# Nanobody variants against a Bacillota GNAT family acetyltransferase

Target acetyltransferase (possibly one domain of it): MEEMDLQKLTFFTEGNTFTGSKTKDWEKGVMLRYLVRPNKEAGELEAFTWKEDLCFDRAAEKNEAHFPLNEEGLSQVQQWLQGEYAAL

Starting nanobody (VHH): EVQLLESGGGEVQPGGSLRLSCAASGFTLSSYNMSWYRQAPGKQREWVSYILTGGYTGYAESVKGRFTISRDNAKNTLYLQMSSLRAEDTAVYYCAKLVPTGGYGSYFDVELVWGQGTLVTVKP

Folding the sequences together gives this model.
């Protein structure tokens, strides 16, 4: 049985926001921070990344992408985050 | 066997254009996130652009509006159309395949498989 460390579509359709960070180079302080949230009125997943070691509200430079609030959009968010991490 | 072969580099005047190609073999290019990187003399390799399996694209701020990534799935080839070239664009350009290596619980673990690179020189 797959466990709860994967975020499923229902996590977002229930209104939850997913956040986290992933370090690429500990010694140089290179990291990706990210937030993914639903926008039910628009029918979208909103995804954000930033490189500053600050919370979402404080970070000045963010990348943003929108995808449909469905299974295909969730897969696109995952691939977008992979691309953003590789871009570091 | 997986191979990525870049071509299309050369010398160009400032303001000029070039189109780089990356011929892929050993895999279906449209099934993977693909990217371009570059490495200028004396600098670290830096990301330029990606195209995701769904067609979504992203660009480094330094190249937005000037470079366009695309692919031709029938030819299994990735492209980078470069325009309004500047001296700071001088670099070896690399095509890269993003290969998921993550297991349980990881959305972000990828390896990069690199091409050999093609040199772009923008004369000052």
């Amino acid at each position: 049985m797959e466990e709860m460390d994967l975020q499923k579509l229902t996590f977002f359709t229930e209104g939850n926001t997913f956040t986290g960070s992933k370090t690429k180079d500990w010694e140089k302080g290179v990291m990706l921070r990210y937030l993914v949230r639903p926008n039910k009125e628009a029918g979208e997943l909103e995804a954000f990344t930033w490189k500053e070691d600050l919370c979402f509200d404080r970070a000045a430079e963010k990348n943003e992408a929108h995808f449909p609030l469905n299974e295909e959009g969730l897969s696109q968010v995952q691939q977008w985050l992979q691309g953003e991490y590789a871009a570091l | 066997e997986v191979q990525l072969l870049e071509s299309g580099g050369g010398e160009v005047q400032p303001g000029g254009s070039l189109r780089l190609s990356c011929a892929a073999s050993g895999f279906t290019l449209s099934s993977y996130n693909m990217s371009w990187y570059r490495q200028a003399p004396g600098k670290q390799r830096e990301w330029v652009s990606y195209i995701l399996t769904g067609g979504y694209t992203g660009y480094a701020e330094s190249v937005k509006g000037r470079f366009t990534i695309s692919r031709d799935n029938a030819k299994n080839t990735l492209y980078l159309q470069m325009s309004s070239l500047r001296a700071e664009d001088t670099a070896v350009y690399y095509c890269a395949k993003l290969v998921p290596t993550g297991g349980y619980g990881s959305y972000f673990d990828v390896e990069l498989v690199w091409g050999q690179g093609t040199l772009v020189t923008v004369k000052p």

The site centred on the target helix spanning Q76 to A87, with strands on either side. Binder Y50, L52 and Y56 in CDR2 gathered around target W80, while F108 in CDR3 lay among target K22, Y34, L81 and Y85. Binder framework residues Y37 and W47 met target A86 and A87.

All structures and changes in binding were computed, not measured. Numbering is sequential along each chain and follows no antibody scheme.

## Round 1: F108->I

F108->I likely made the nanobody a tighter binder than the start, and the mutant became the working design. Isoleucine touched target K22, Y34, L81 and Y85, just as phenylalanine had. This largely hydrophobic pocket apparently did not require a ring, though the contacts did not explain the gain.

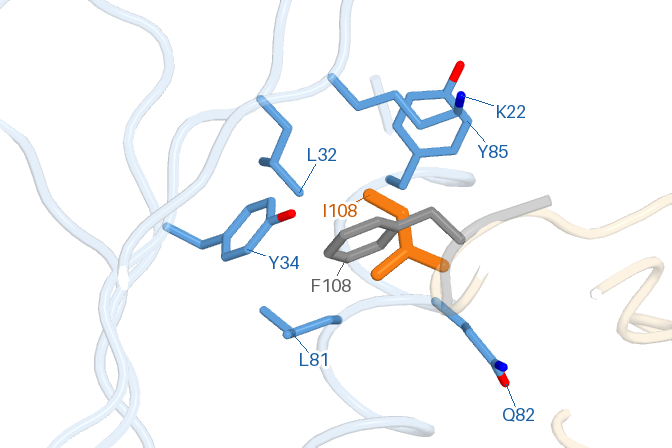
F108->I among target K22, Y34, L81 and Y85, with the old side chain gray, the new one orange and target residues blue. Only one of the repeated predictions is pictured each time, with dashes for its possible hydrogen bonds; some don't hold up in repeat predictions, and the text doesn't count them.

## Round 2: Y50->E, S106->K

Honestly, the Y50->E, S106->K mutant looked like a large step backward in the predictions. No reliable pose emerged. Binder Y50 had hydrogen-bonded to target W80 and E84, whereas S106 had no stable partner. A carboxylate facing target E84 could have been repelled, but neither mutation was tested alone.

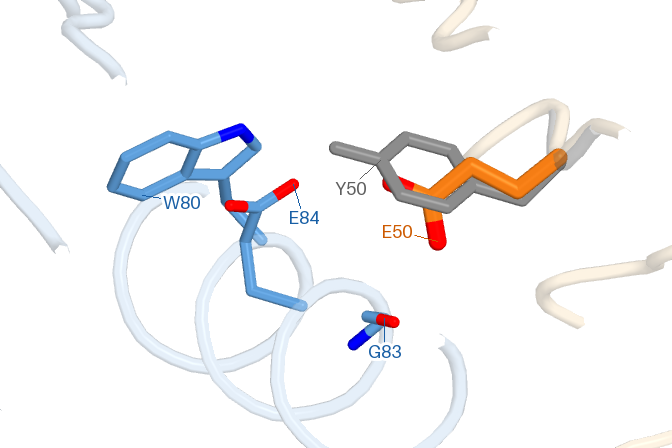
Y50->E laid onto the earlier pose, beside target W80, G83 and E84.

## Round 3: L52->M

L52->M was predicted to weaken binding. Leucine had rested against target Q79 and W80; with methionine, the binder adopted a different pose and this position met target Q76. The branched leucine probably fitted the helix surface better than a longer, flexible chain.

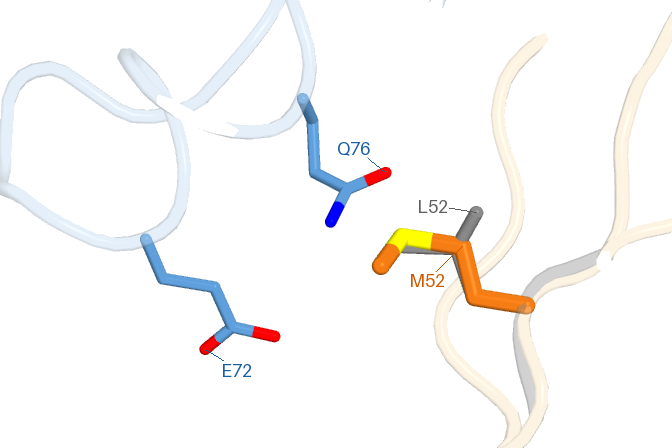
L52->M near target E72 and Q76, with the old binder laid onto the new pose.

## Round 4: N33->E, Y50->W, G105->E, I108->L

Together, N33->E, Y50->W, G105->E and I108->L likely made a looser binder than the working design. The mutant could not be placed with confidence. The mutations altered binder N33, which had hydrogen-bonded to the target Q79 backbone, along with the well-engaged Y50 and I108, so no single cause stood out.

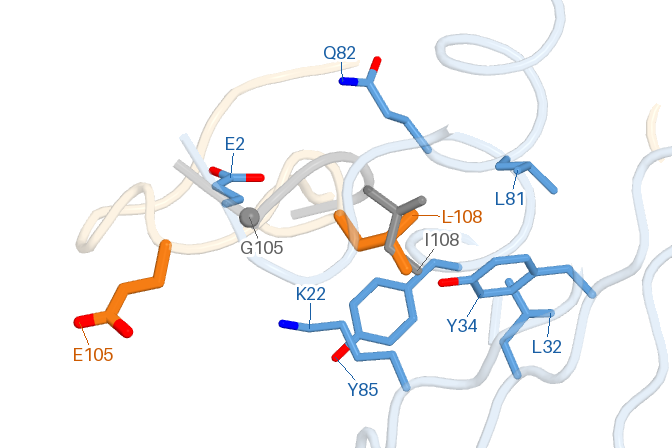
I108->L and G105->E, with target E2, K22, Y34, L81 and Y85.

## Round 5: N33->Q, T53->N, Y56->R, P100->H

The mutant carrying N33->Q, T53->N, Y56->R and P100->H looked like a major setback for predicted binding. Its pose was uncertain. Previously, binder N33 and T53 had hydrogen-bonded to target Q79, and binder Y56 had covered target A65, F67 and W80. That nonpolar patch may have suited a charged arginine poorly.

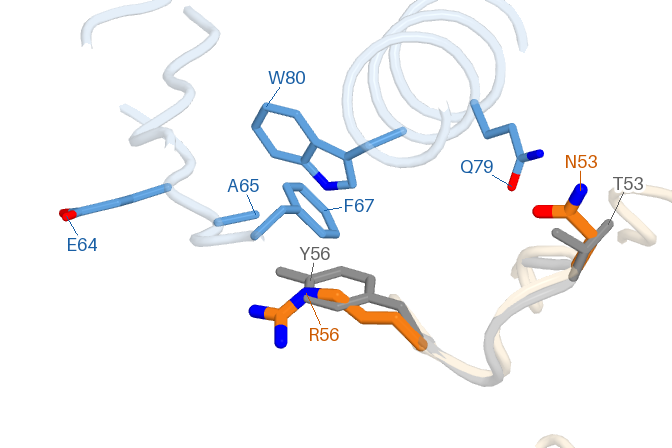
Y56->R and T53->N laid onto the earlier pose, near target A65, F67, Q79 and W80.

## Round 6: Y50->S, Y104->F, S106->D, Y107->L

Y50->S, Y104->F, S106->D and Y107->L greatly weakened computed binding. There was no dependable complex to inspect. Serine was probably too short to replace binder Y50 against target G83 and E84. Binder Y107 had also touched target D5, L6, F18 and Q78, and the effects could not be separated.

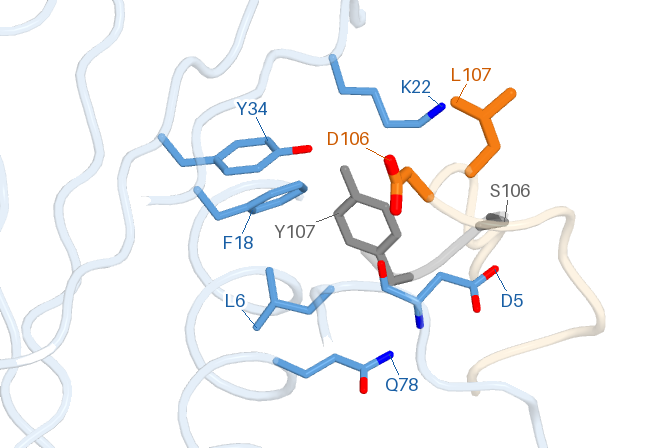
Y107->L and S106->D laid onto the earlier pose, with target D5, L6, F18, K22 and Q78.

## Round 7: L52->S, Y56->N, Y104->E, S106->M

L52->S, Y56->N, Y104->E and S106->M likely loosened binding relative to the working design. The binder's placement was unresolved. Its L52 and Y56 had jointly covered target A65, F67, Q79 and W80, and small polar replacements would plausibly bury less of that surface.

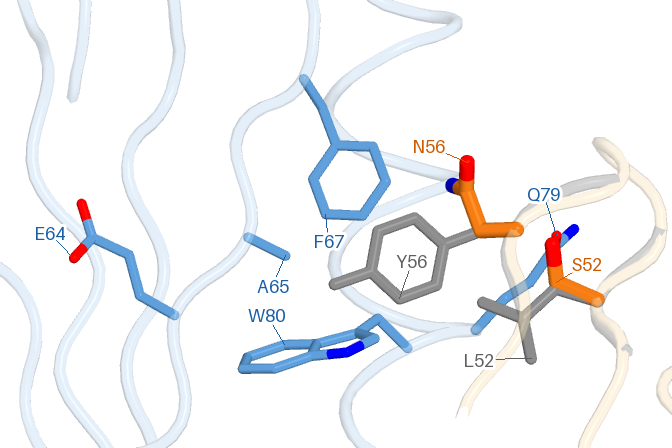
Y56->N and L52->S laid onto the earlier pose, beside target A65, F67, Q79 and W80.

## Round 8: N33->E, Y104->K

Honestly, the N33->E, Y104->K mutant looked like a large predicted improvement, and it became the working design. In CDR1, E33 leaned on target Q79 without asparagine's hydrogen bond to its backbone. Binder Y104 had only grazed target E3 and D5, and K104 held no lasting contact.

Elsewhere, binder Y50 gained packing against target W80 and binder L52 against target F67 and Q76, while binder L98 left target A86. Better seating of CDR2 may have helped, as may a positive charge near the target's acidic N-terminus, but neither mutation could be credited alone.

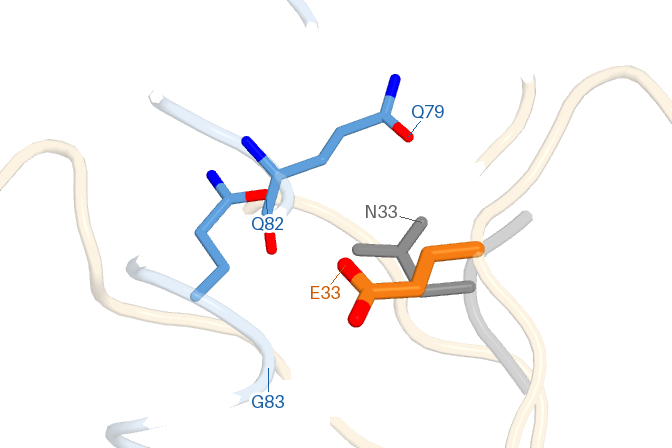
N33->E beside target Q79, Q82 and G83.

## Round 9: T53->N, S106->H, D109->Y, V110->N

T53->N, S106->H, D109->Y and V110->N were predicted to weaken binding severely. No trustworthy pose was found. Binder T53 had hydrogen-bonded to target Q76 and Q79, D109 had formed a salt bridge with target K22, and V110 had touched target Q82. Tyrosine could not preserve that charge pair, one of several possible causes.

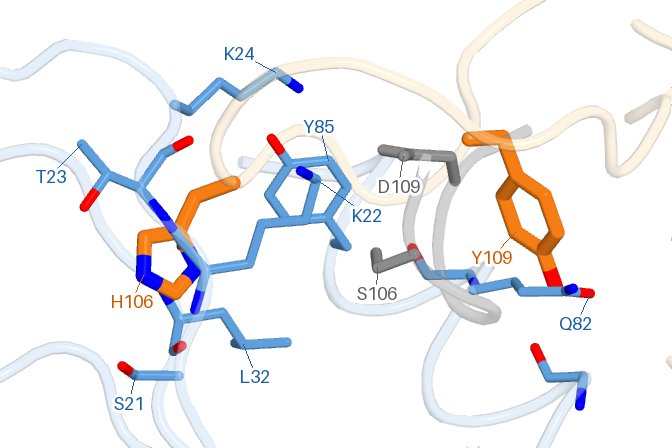
S106->H and D109->Y laid onto the earlier pose, near target K22, K24, L32 and Y85.

## Round 10: G54->L, G55->S, Y56->V, Y107->R

G54->L, G55->S, Y56->V and Y107->R likely made a far looser binder. The new contacts could not be assigned reliably. The backbone of binder G54 had bonded to target Q76, and that of Y107 to target Q78 and Q82. Replacing the glycines may have strained CDR2, while valine offered target F67 and W80 less surface.

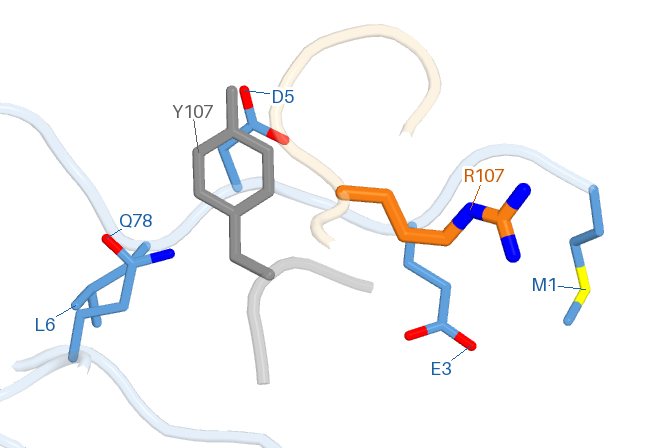
Y107->R laid onto the earlier pose, with target E3, D5, L6 and Q78.

## Round 11: I108->F

The I108->F mutant looked like a step backward in predicted binding, consistent with round 1. The ring stayed in the pocket, adding target L32 and dropping Q82. Binder Y107 lost its backbone hydrogen bond to target Q78, and binder D109 its packing against target K22, suggesting that the bulkier residue shifted its neighbours.

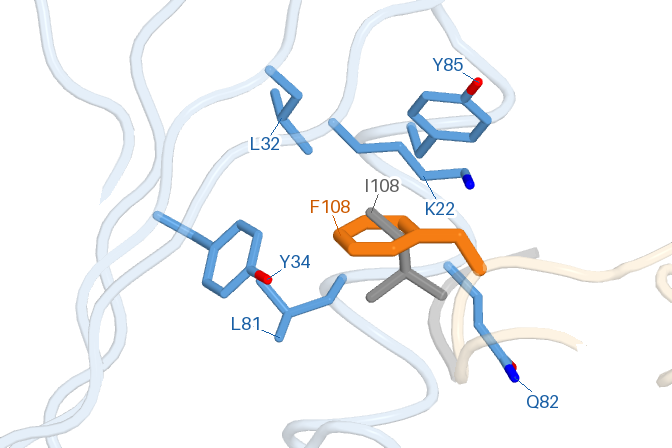
I108->F among target K22, L32, Y34, L81, Q82 and Y85.

## Round 12: E33->V, K104->Y, Y107->L, I108->F

E33->V, K104->Y, Y107->L and I108->F improved modelled binding, and all were carried into the working design. Binder V33 still met target Q79, Y104 had no regular partner, and F108 again reached target L32. Binder L107 kept its packing against target Q78 and its backbone bond to target Q82, but gave up the bond to Q78 and contact with target D5.

Binder L98 now touched target Q82 and the S106 backbone bonded to target D5, although binder D109 lost its salt bridge. Since I108->F alone had been unfavourable, the other mutations presumably offset or removed its cost.

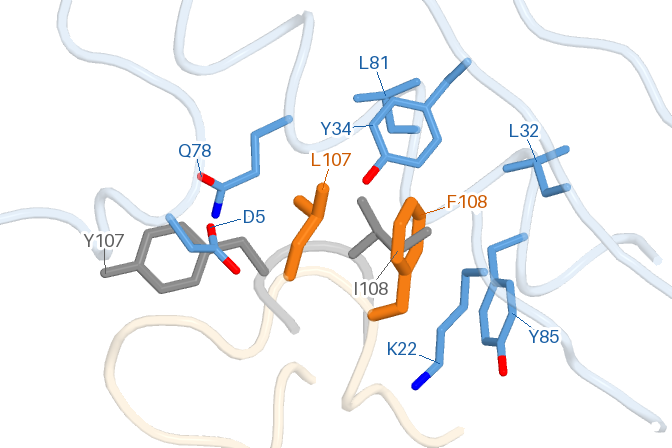
I108->F and Y107->L, with target D5, K22, L32, Y34, Q78, L81 and Y85.

## Round 13: L98->N

L98->N likely made the binder much looser than the working design. Leucine, at the base of CDR3, had lain against target Q82, whereas asparagine found no stable contact. Binder Y37 also lost its hydrogen bond to the target A86 backbone, and Y50 its packing against target E84. Leucine's nonpolar bulk seemed to support this whole stretch of interface.

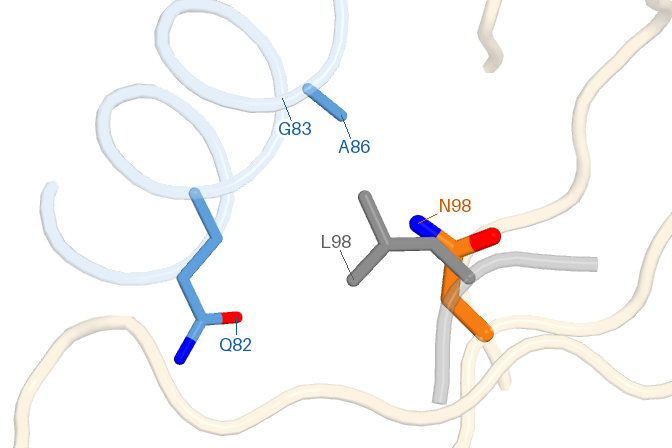
L98->N beside target Q82, G83 and A86.

## Round 14: Y50->F, P100->L, Y104->R, L107->I

Honestly, the Y50->F, P100->L, Y104->R, L107->I mutant looked like a wash in the predictions, and the working design stood. Lacking the hydroxyl, binder F50 lost the hydrogen bonds to target W80 and E84 but stayed against W80 and G83. Binder positions 100 and 104 remained peripheral, while I107 and F108 gained contacts with target D5. Either gains balanced losses, or the ring mattered more than its hydroxyl.

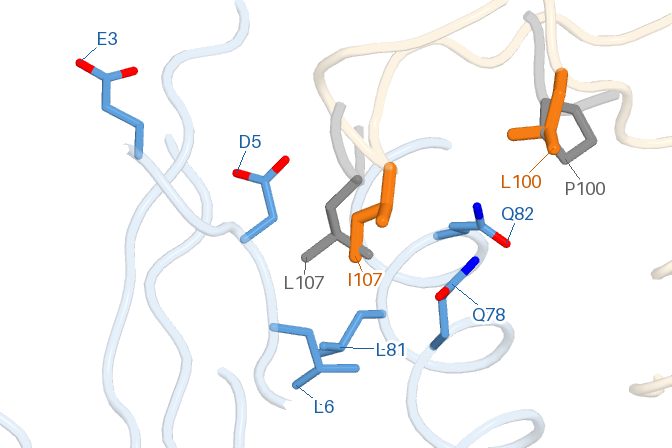
L107->I and P100->L, with target D5, Q78, L81 and Q82.

## Round 15: F108->Y

F108->Y weakened predicted binding. Tyrosine lost phenylalanine's contacts with target L32, Y34, L81 and Y85, touching only D5 and K22. Backbone hydrogen bonds from binder S106 and L107 also disappeared. The pocket probably could not accommodate a buried hydroxyl.

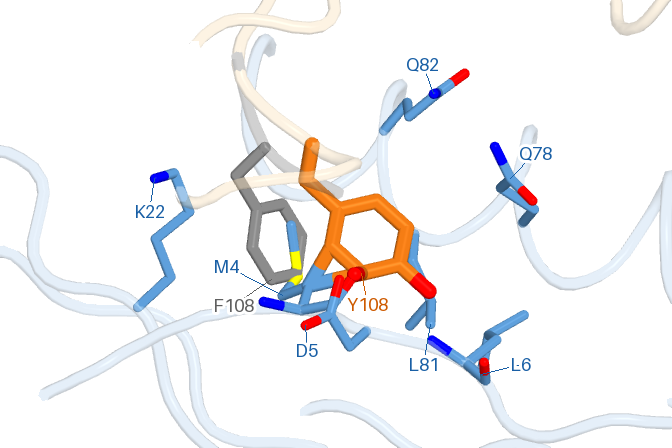
F108->Y near target D5, K22, L81 and Q82.

## Round 16: L52->Y, L98->V, P100->A, G105->A

L52->Y, L98->V, P100->A and G105->A likely gave a much looser binder. Its binding mode was unclear. Binder P100 and G105 had only brushed the target, so the other positions were likelier causes. Tyrosine may have crowded the space beside target F67, Q79 and W80, and valine may have fallen short of target Q82.

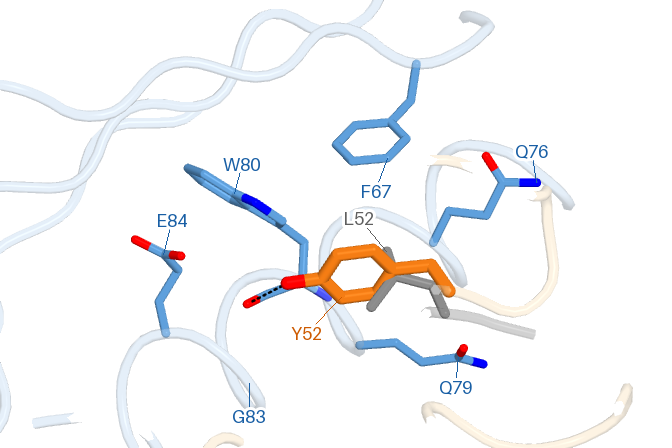
L52->Y among target F67, Q76, Q79 and W80.

## Round 17: L98->T, G102->K

The L98->T, G102->K mutant looked like a large step backward in computed binding. Binder position 102 made no steady contact before or after, while T98 lost target Q82. Binder Y37 and Y50 suffered the same losses as in round 13, again pointing to the missing leucine.

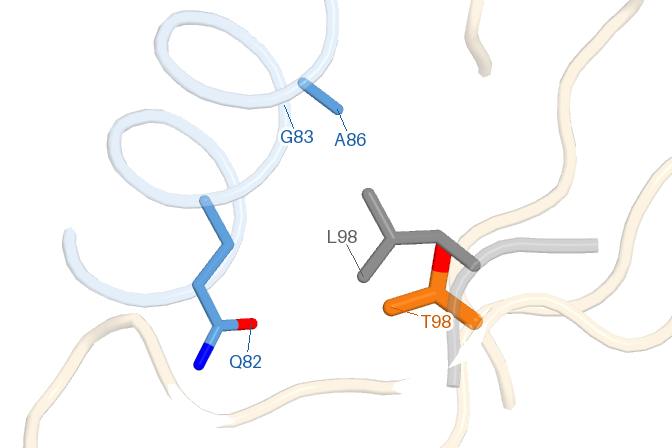
L98->T beside target Q82, G83 and A86.

## The final design and what the target wants

The best design came from round 12: EVQLLESGGGEVQPGGSLRLSCAASGFTLSSYVMSWYRQAPGKQREWVSYILTGGYTGYAESVKGRFTISRDNAKNTLYLQMSSLRAEDTAVYYCAKLVPTGGYGSLFDVELVWGQGTLVTVKP

It differed from the start only by N33->V and Y107->L, yet was predicted to bind far better, with a confidently modelled interface.

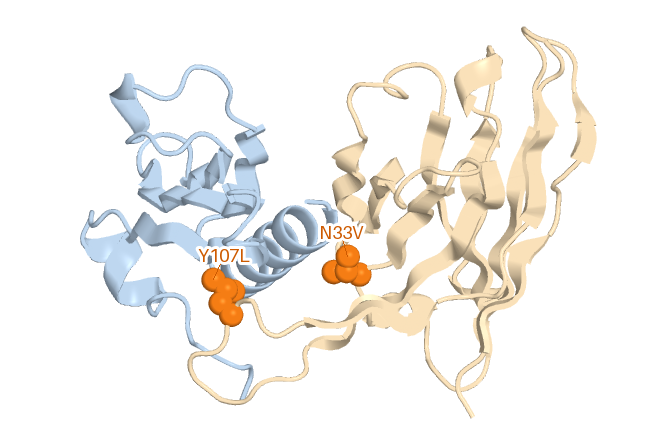
The final complex, with the target pale blue, the binder pale orange and side chains that differ from the start as orange spheres.

The predictions favoured nonpolar cover along the target helix, edged with hydrogen bonds. Around target F67 and W80, that meant tyrosine or perhaps phenylalanine at binder position 50, leucine at 52 and tyrosine at 56, though only 52 was tested alone. Binder T53 and G54 supplied hydrogen bonds around target Q76 and Q79, and binder Y37 and W47 held the helix's other end.

In CDR3, the predictions strongly favoured leucine at 98, beside target Q82, and preferred a fully nonpolar residue at 108 for the pocket lined by target Y34, L81 and Y85. Isoleucine won the direct comparisons there, although the best design carried phenylalanine. Binder V33 and L107, against target Q79 and Q78, were favoured as a pair, while position 104 tolerated varied side chains.

The clearest things to avoid were small polar residues at binder position 98, tyrosine at 108 and methionine at 52. Charged or small polar replacements for the CDR2 aromatics were also predicted to fare poorly, though always alongside other mutations.